The binder covers a mostly helical surface of a PD(D/E)XK endonuclease domain-containing protein from a Flavobacteriaceae bacterium. One target helix presents a row of aromatic and aliphatic side chains, bordered by strands and loops that offer backbone groups and arginines.

The target sequence, which may be one domain of the protein, is: MNESQLGAWGEHLVIAELLQRGFCVNVPVVDVSGYDVLITTETSTHWRLQIKTCRQPAQKQHTIGYRFNARSKRGSDFYILCCLFHRSFYIIPTCDMPVAVTLSGDGSGNSKLEKYFQAFHLLSNESSNKVQDAGIKVHAP

The starting design, a 71-residue minibinder, is: NLLEEFYSMLRSHFDEIGKDIDNEEIFDRRIKLASAFIKILIALQKIKSPEDKERKEREGFEEVRRLIAAQ

Predicted structure:
């Protein structure tokens, strides 16, 4: 099976998961950016999601796990890393996504990024709070 | 209800995709079916009228059932 087929499977699984969790999902008609999916939260925030898929854990040297590569970090707000064998996901802010990472698929690994296991709550509101809250200030003369 | 049955069919279909991952032709057909599932779900999230939503759910369910039968 080629990488295009693997990516399509992972993308569809991620979209189904997002829809089941109540996110409004939009798929771009034209692929002109560095993201695969756009979601809208209940607070009308738009997140651009880049999806990466790994079929199953593999041994590389002394590490067993799902390997992901992020060659471009522009055009997305989050990476969603799909671990197909485990049917599990990591939700990682793009600013925290390394060029390469190996993940356990169940949150038990040694990587600092294991904390992002199943972190769908980041898509709801937490990442938006890193921007100054002063944006809600009412300007009165 | 039909929406819960629809999600159940989608999950079952994703499980079947994993079983055929090495057969390229079967895999491509199953991905096309998964794409049809997802397109229907995306369209449903945009419908405001309960009556229109229920009708679209029935139409979507029948379309997916026909596609599965054609596999």

Two binder helices and the loop between them meet this surface. Their hydrophobic side chains lie along target Trp9, His12, Ala16 and Leu19, while binder Asp15 and Asp22 form salt bridges with target Arg87 and Arg55. All structures, and all judgments of whether a mutation helps, harms or preserves binding, are computed rather than measured. Each trial alters the running best, and its mutations are carried forward only if the design improves.

Trial 1 makes I21G in the loop and I31V in helix 2, and recognition of the target is predicted to continue about unaltered. Glycine gives up the contacts of binder Ile21 with target Met1, Trp9 and Arg55, while the shorter valine keeps Trp9 but loses Ala8. These contacts seem dispensable here, and the starting design remains the running best.

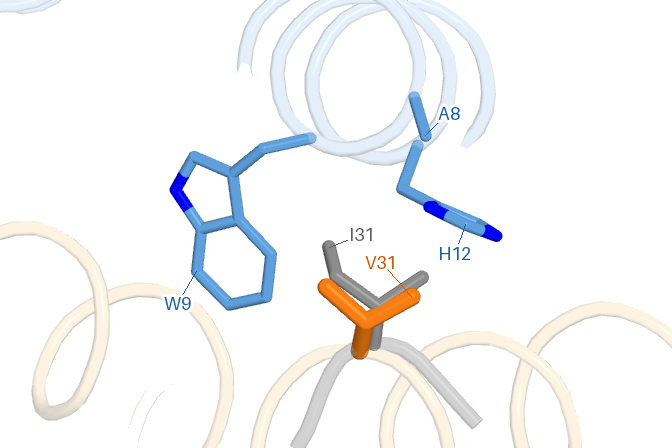
I31V beside target Ala8, Trp9 and His12, with the old side chain gray, the new one orange and target residues blue. These views use one predicted model apiece and draw its polar contacts as dashes; some don't hold up in repeat predictions, and the text doesn't count them.

Trial 2, Q45R with K46R in helix 2, brings a probable impairment. Binder Gln45 rests against target Cys24 and hydrogen-bonds to the Val25 backbone, whereas binder Lys46 only grazes target Asn26. The mutant cannot be placed reliably. Losing the glutamine's hydrogen bond is a plausible cause, but the two mutations are not tested separately.

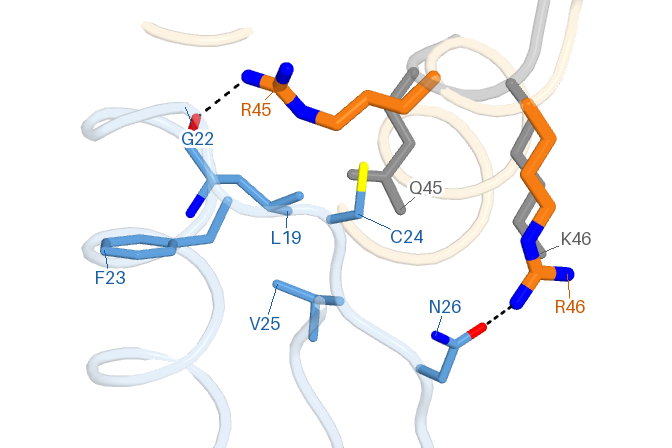
Q45R and K46R near target Leu19 and the stretch from Gly22 to Asn26.

With Y7F in helix 1 and F27M in helix 2, the binder of trial 3 is predicted to hold the target more firmly. Lacking the hydroxyl, binder Phe7 keeps target Gln20 and adds the nonpolar Leu19. The flexible binder Met27 keeps target Met1 and Trp9 but releases Gln5, which now meets binder Glu24 and Ile31. Binder Ile21 leaves target Trp9 and gains a backbone hydrogen bond with Met1. Either mutation could be responsible, and both are carried forward.

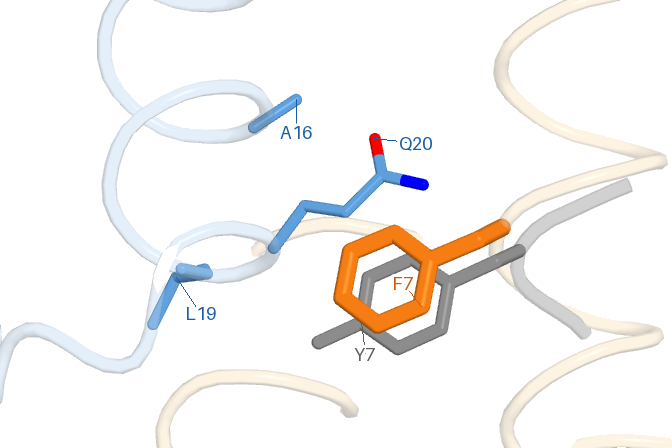
Y7F beside target Ala16, Leu19 and Gln20.

Relative to the running best, D15V in trial 4 makes the modelled interaction neither stronger nor weaker. This helix 1 position loses its salt bridge with target Arg87, and valine finds no lasting partner. The ion pair may be worth little because water competes for both charges. Binder Asp15 stays.

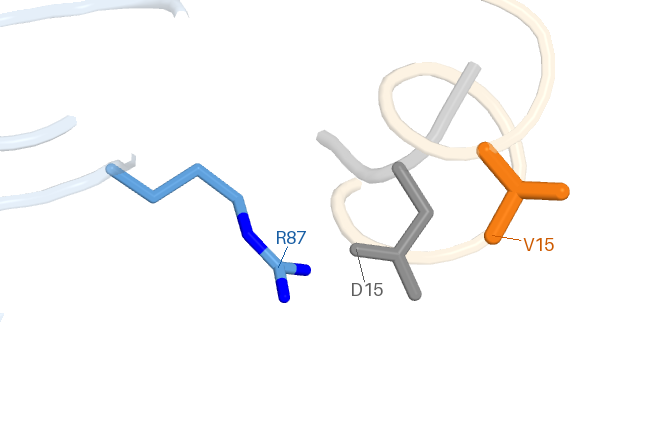
D15V beside target Arg87.

As far as predicted binding goes, A34P in trial 5 is severely detrimental. Binder Ala34 sits within helix 2 against target His12, and with proline there is no dependable model of the complex. Proline lacks the backbone amide hydrogen that a helix needs, so it probably distorts this part of the binding face.

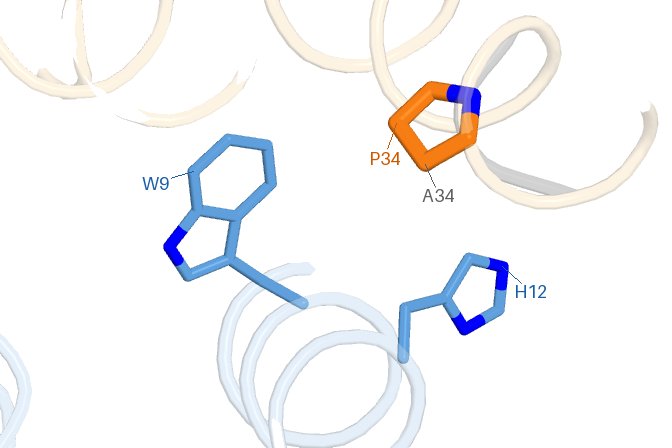
A34P beside target Trp9 and His12.

Should L41W be made, as in trial 6, recognition of the target is expected to stay much the same. In helix 2, leucine touches target Leu19, and the larger tryptophan also reaches Ala16 and Gln20. However, binder Phe7 loses target Leu19 and binder Ile38 loses target Ala16. The ring appears merely to take over its neighbors' work, and leucine is retained.

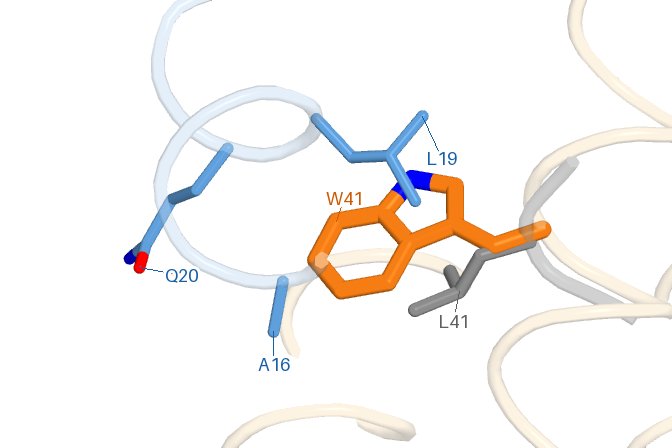
L41W beside target Ala16, Leu19 and Gln20.

Trial 7 pairs D28I with I38M in helix 2, and the probable result is a large impairment. Binder Asp28 hydrogen-bonds to target Gln5, and binder Ile38 nestles among target His12, Ile15 and Ala16. Isoleucine cannot make that hydrogen bond, and methionine may fill the site less snugly, but the mutant's placement is too uncertain to tell which matters.

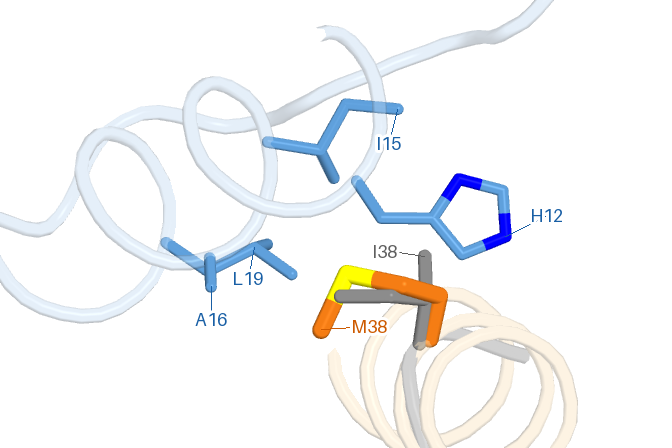
I38M among target His12, Ile15, Ala16 and Leu19.

With L10K in helix 1 and I42S in helix 2, the binder of trial 8 is predicted to hold the target less firmly. Lysine keeps target Ala16 and adds a salt bridge to Glu17 and a hydrogen bond to Gln20. Serine trades packing against target Leu19 for a hydrogen bond to the Val25 backbone, and binder Phe14 loses target His12. The new polar contacts presumably fail to repay the lost hydrophobic burial.

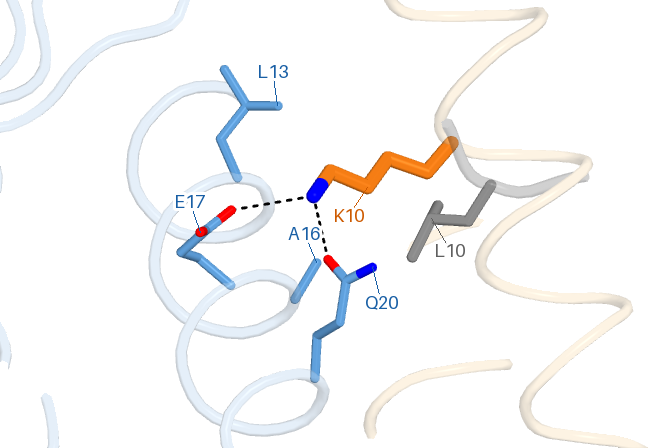
L10K beside target Leu13, Ala16, Glu17 and Gln20.

Relative to the running best, R11F in trial 9 makes the computed interaction stronger. The helix 1 arginine hydrogen-bonds to target Gln20 but lies near another positive charge, target Arg87. Phenylalanine preserves a backbone hydrogen bond to Arg87 and lies against target Leu13, Ala16 and Gln20. Relief of repulsion and added packing may both contribute, and R11F is carried forward.

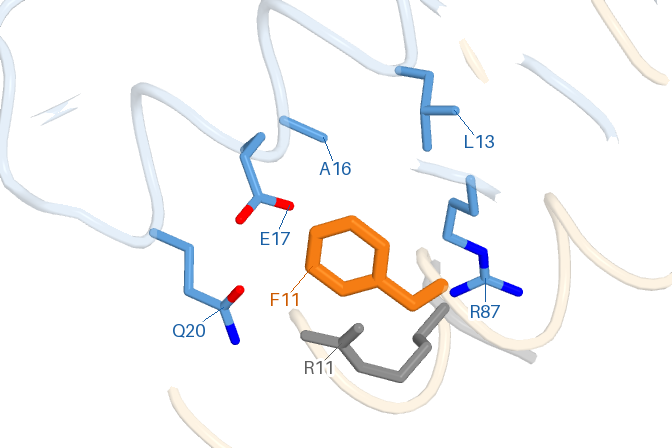
R11F among target Leu13, Ala16, Glu17, Gln20 and Arg87.

For predicted binding, L41I in trial 10 is detrimental. Both side chains touch target Leu19, so the contacts do not explain the result. Since leucine and tryptophan fare alike here, size is an unlikely cause; isoleucine's branch next to the backbone may suit helix 2 less well.

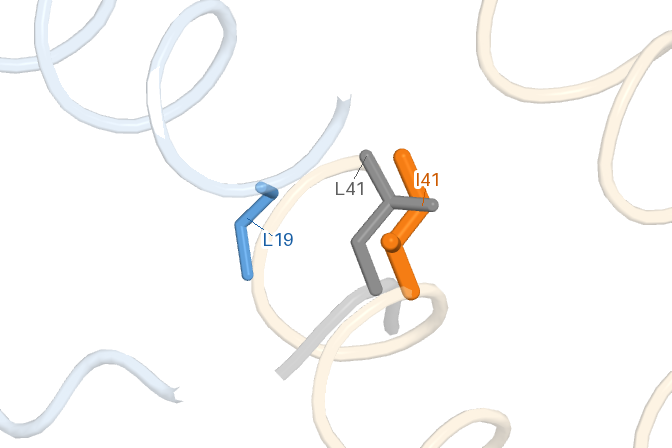
L41I beside target Leu19.

Should Q45F be made, as in trial 11, recognition of the target is expected to deteriorate. The ring meets target Leu19 and Gly22, replacing the glutamine's contact with Cys24 and its hydrogen bond to the Val25 backbone. Together with trial 2, this suggests that the target strand favors a well-placed amide over extra bulk.

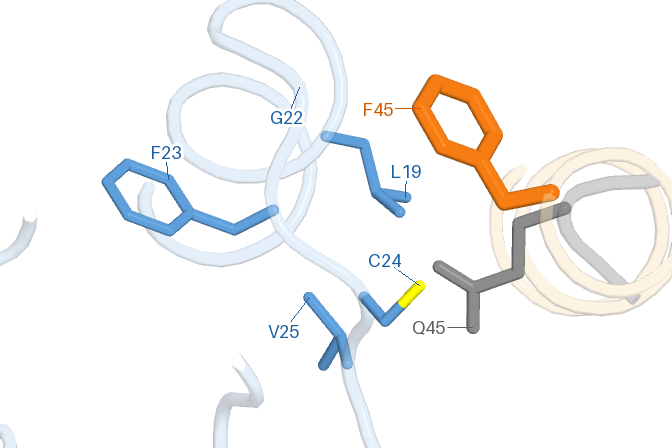
Q45F near target Leu19 and the stretch from Gly22 to Val25.

Trial 12, F14N in helix 1, brings a probable improvement. Phenylalanine covers target Trp9, His12, Leu13 and Ala16, whereas asparagine hydrogen-bonds to Trp9 and the Leu84 backbone. Packing also changes along the helix: target Leu19 passes from binder Phe7 to Leu3, and target Ala16 from binder Leu10 and Phe11 to Phe6 and Phe7. The smaller, polar residue may let the helix settle better while anchoring it. F14N joins the running best.

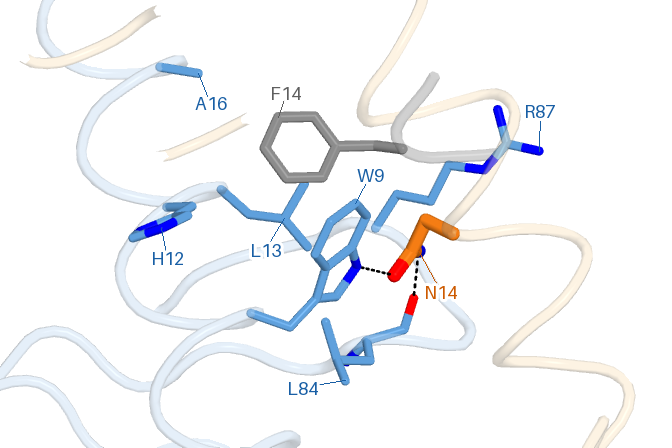
F14N among target Trp9, His12, Leu13, Ala16, Leu84 and Arg87.

With R30L in helix 2, the binder of trial 13 is predicted to hold the target less firmly. Both residues lean on target Trp9, but binder Leu10 loses target His12. Arginine's long chain and flat, charged tip may suit the tryptophan ring better than leucine does.

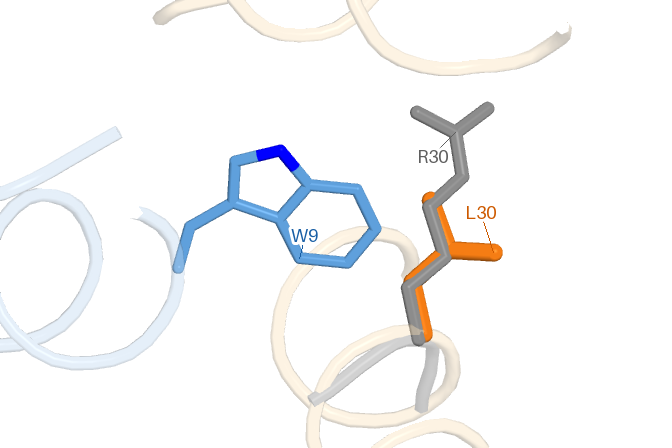
R30L beside target Trp9.

Relative to the running best, E16K in trial 14 makes the modelled interaction far weaker. Neither residue at this helix 1 position has a persistent target contact, so direct contacts offer no explanation. Elsewhere some contacts form, while binder Leu10 loses target His12 and Leu13, and binder His13 loses target Trp9. Reversing the charge in the vicinity of target Arg87 might unsettle the helix.

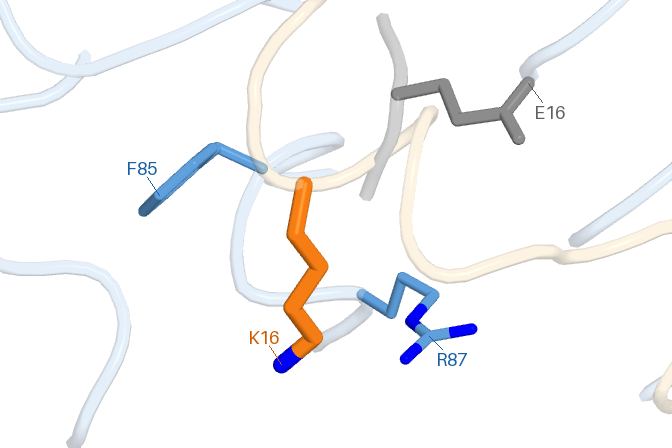
E16K near target Phe85 and Arg87, with the old binder laid onto the new pose.

As far as predicted binding goes, A34V in trial 15 is strongly detrimental. Valine keeps target His12 and adds Trp9, but the binder shifts, and its Leu3, Phe6 and Phe7 lose target Leu19, Ala16 and Gln20, respectively, as other contacts form. Like proline, valine is bulkier than alanine and less suited to a helix, which suggests a site with little room to spare.

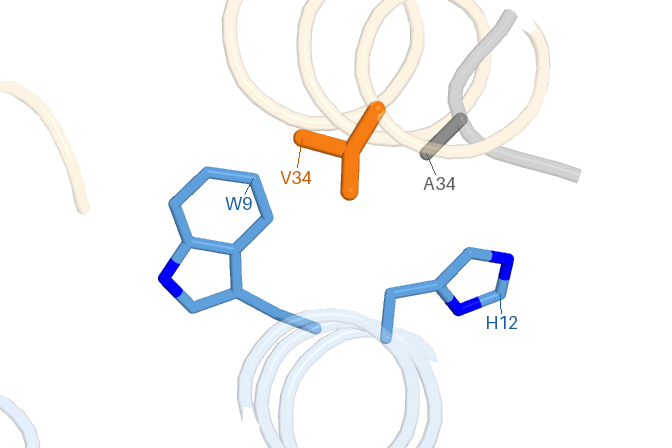
A34V beside target Trp9 and His12.

Should I31F be made, as in trial 16, recognition of the target is expected to deteriorate sharply. Isoleucine fits against target Gln5 and Ala8, whereas the ring lies on Trp9. The hydrogen bonds from binder Asn14 to target Trp9 and from the binder Glu24 backbone to target Gln5 disappear. The smaller valine is tolerated in trial 1, alongside I21G, so excess bulk is the likely problem.

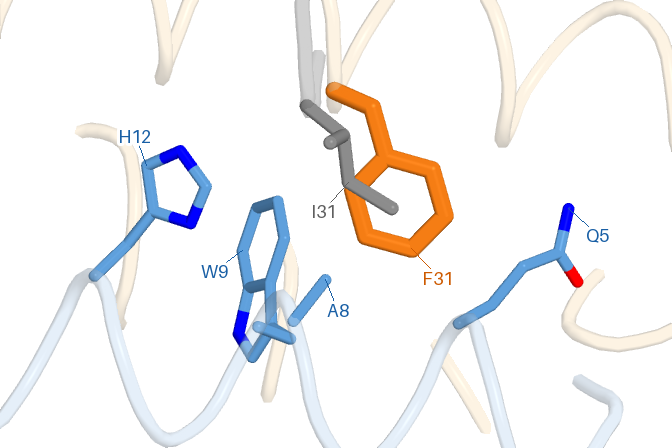
I31F among target Gln5, Ala8, Trp9 and His12.

Trial 17 combines N14I in helix 1 with S35K in helix 2, giving a large predicted impairment. Isoleucine touches target Trp9 but cannot reproduce asparagine's hydrogen bonds to Trp9 and Leu84. Lysine likewise touches target His12 without serine's hydrogen bond. Either exchange of a directional bond for simple packing could account for the loss.

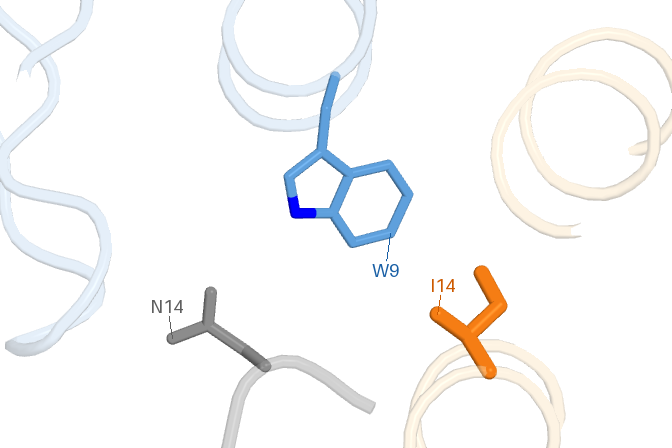
N14I beside target Trp9, with the old binder laid onto the new pose.

With A43K in helix 2, the binder of trial 18 is predicted to hold the target less firmly. Neither side chain engages the target consistently. Binder Asn14 gains packing against target Leu84 and binder Leu10 loses target His12, but these distant changes leave the cause unclear.

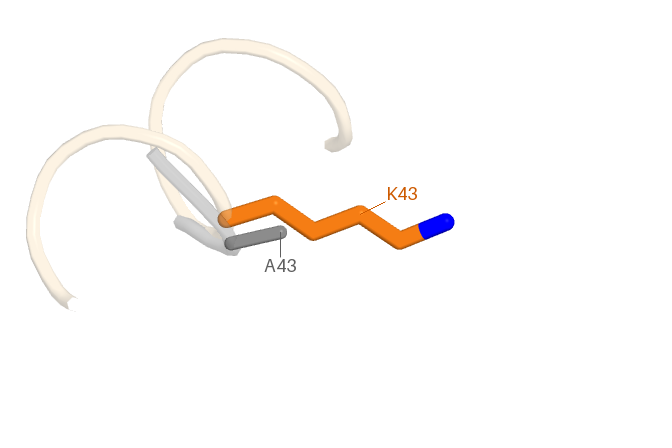
A43K, with no target residue close enough to be drawn.

The best design overall comes from trial 12 and carries Y7F, R11F, F14N and F27M. It is predicted to bind far better than the start, with a confidently modelled interface. Its sequence is: NLLEEFFSMLFSHNDEIGKDIDNEEIMDRRIKLASAFIKILIALQKIKSPEDKERKEREGFEEVRRLIAAQ

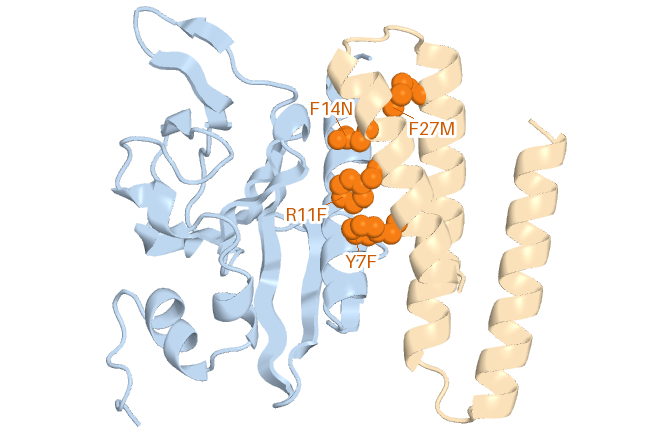
The final complex, with the target pale blue, the binder pale orange and side chains that differ from the start as orange spheres.

The predictions favor a binder that lays hydrophobic side chains along the target helix from Gln5 to Gln20. Binder Leu3, Phe6, Phe7, Leu10 and Phe11 supply them from helix 1, and Met27, Ile31, Ala34, Ile38 and Leu41 from helix 2. Shape matters within this face: the models prefer phenylalanine to arginine at binder position 11, a modest aliphatic residue at 31, alanine at 34, and leucine or tryptophan to isoleucine at 41.

Polar side chains are favored at particular sites: binder Asn14 for target Trp9 and the Leu84 backbone, binder Gln45 for the target Val25 backbone, and binder Arg30 against target Trp9. Binder Asp28 and Ser35 may serve similarly, though each is tested only alongside another mutation. The predictions argue against proline or valine at binder position 34, phenylalanine at 31 or 45, making 10 and 42 polar together, and placing lysine at 16 or 43, even though those two positions make no lasting contact with the target.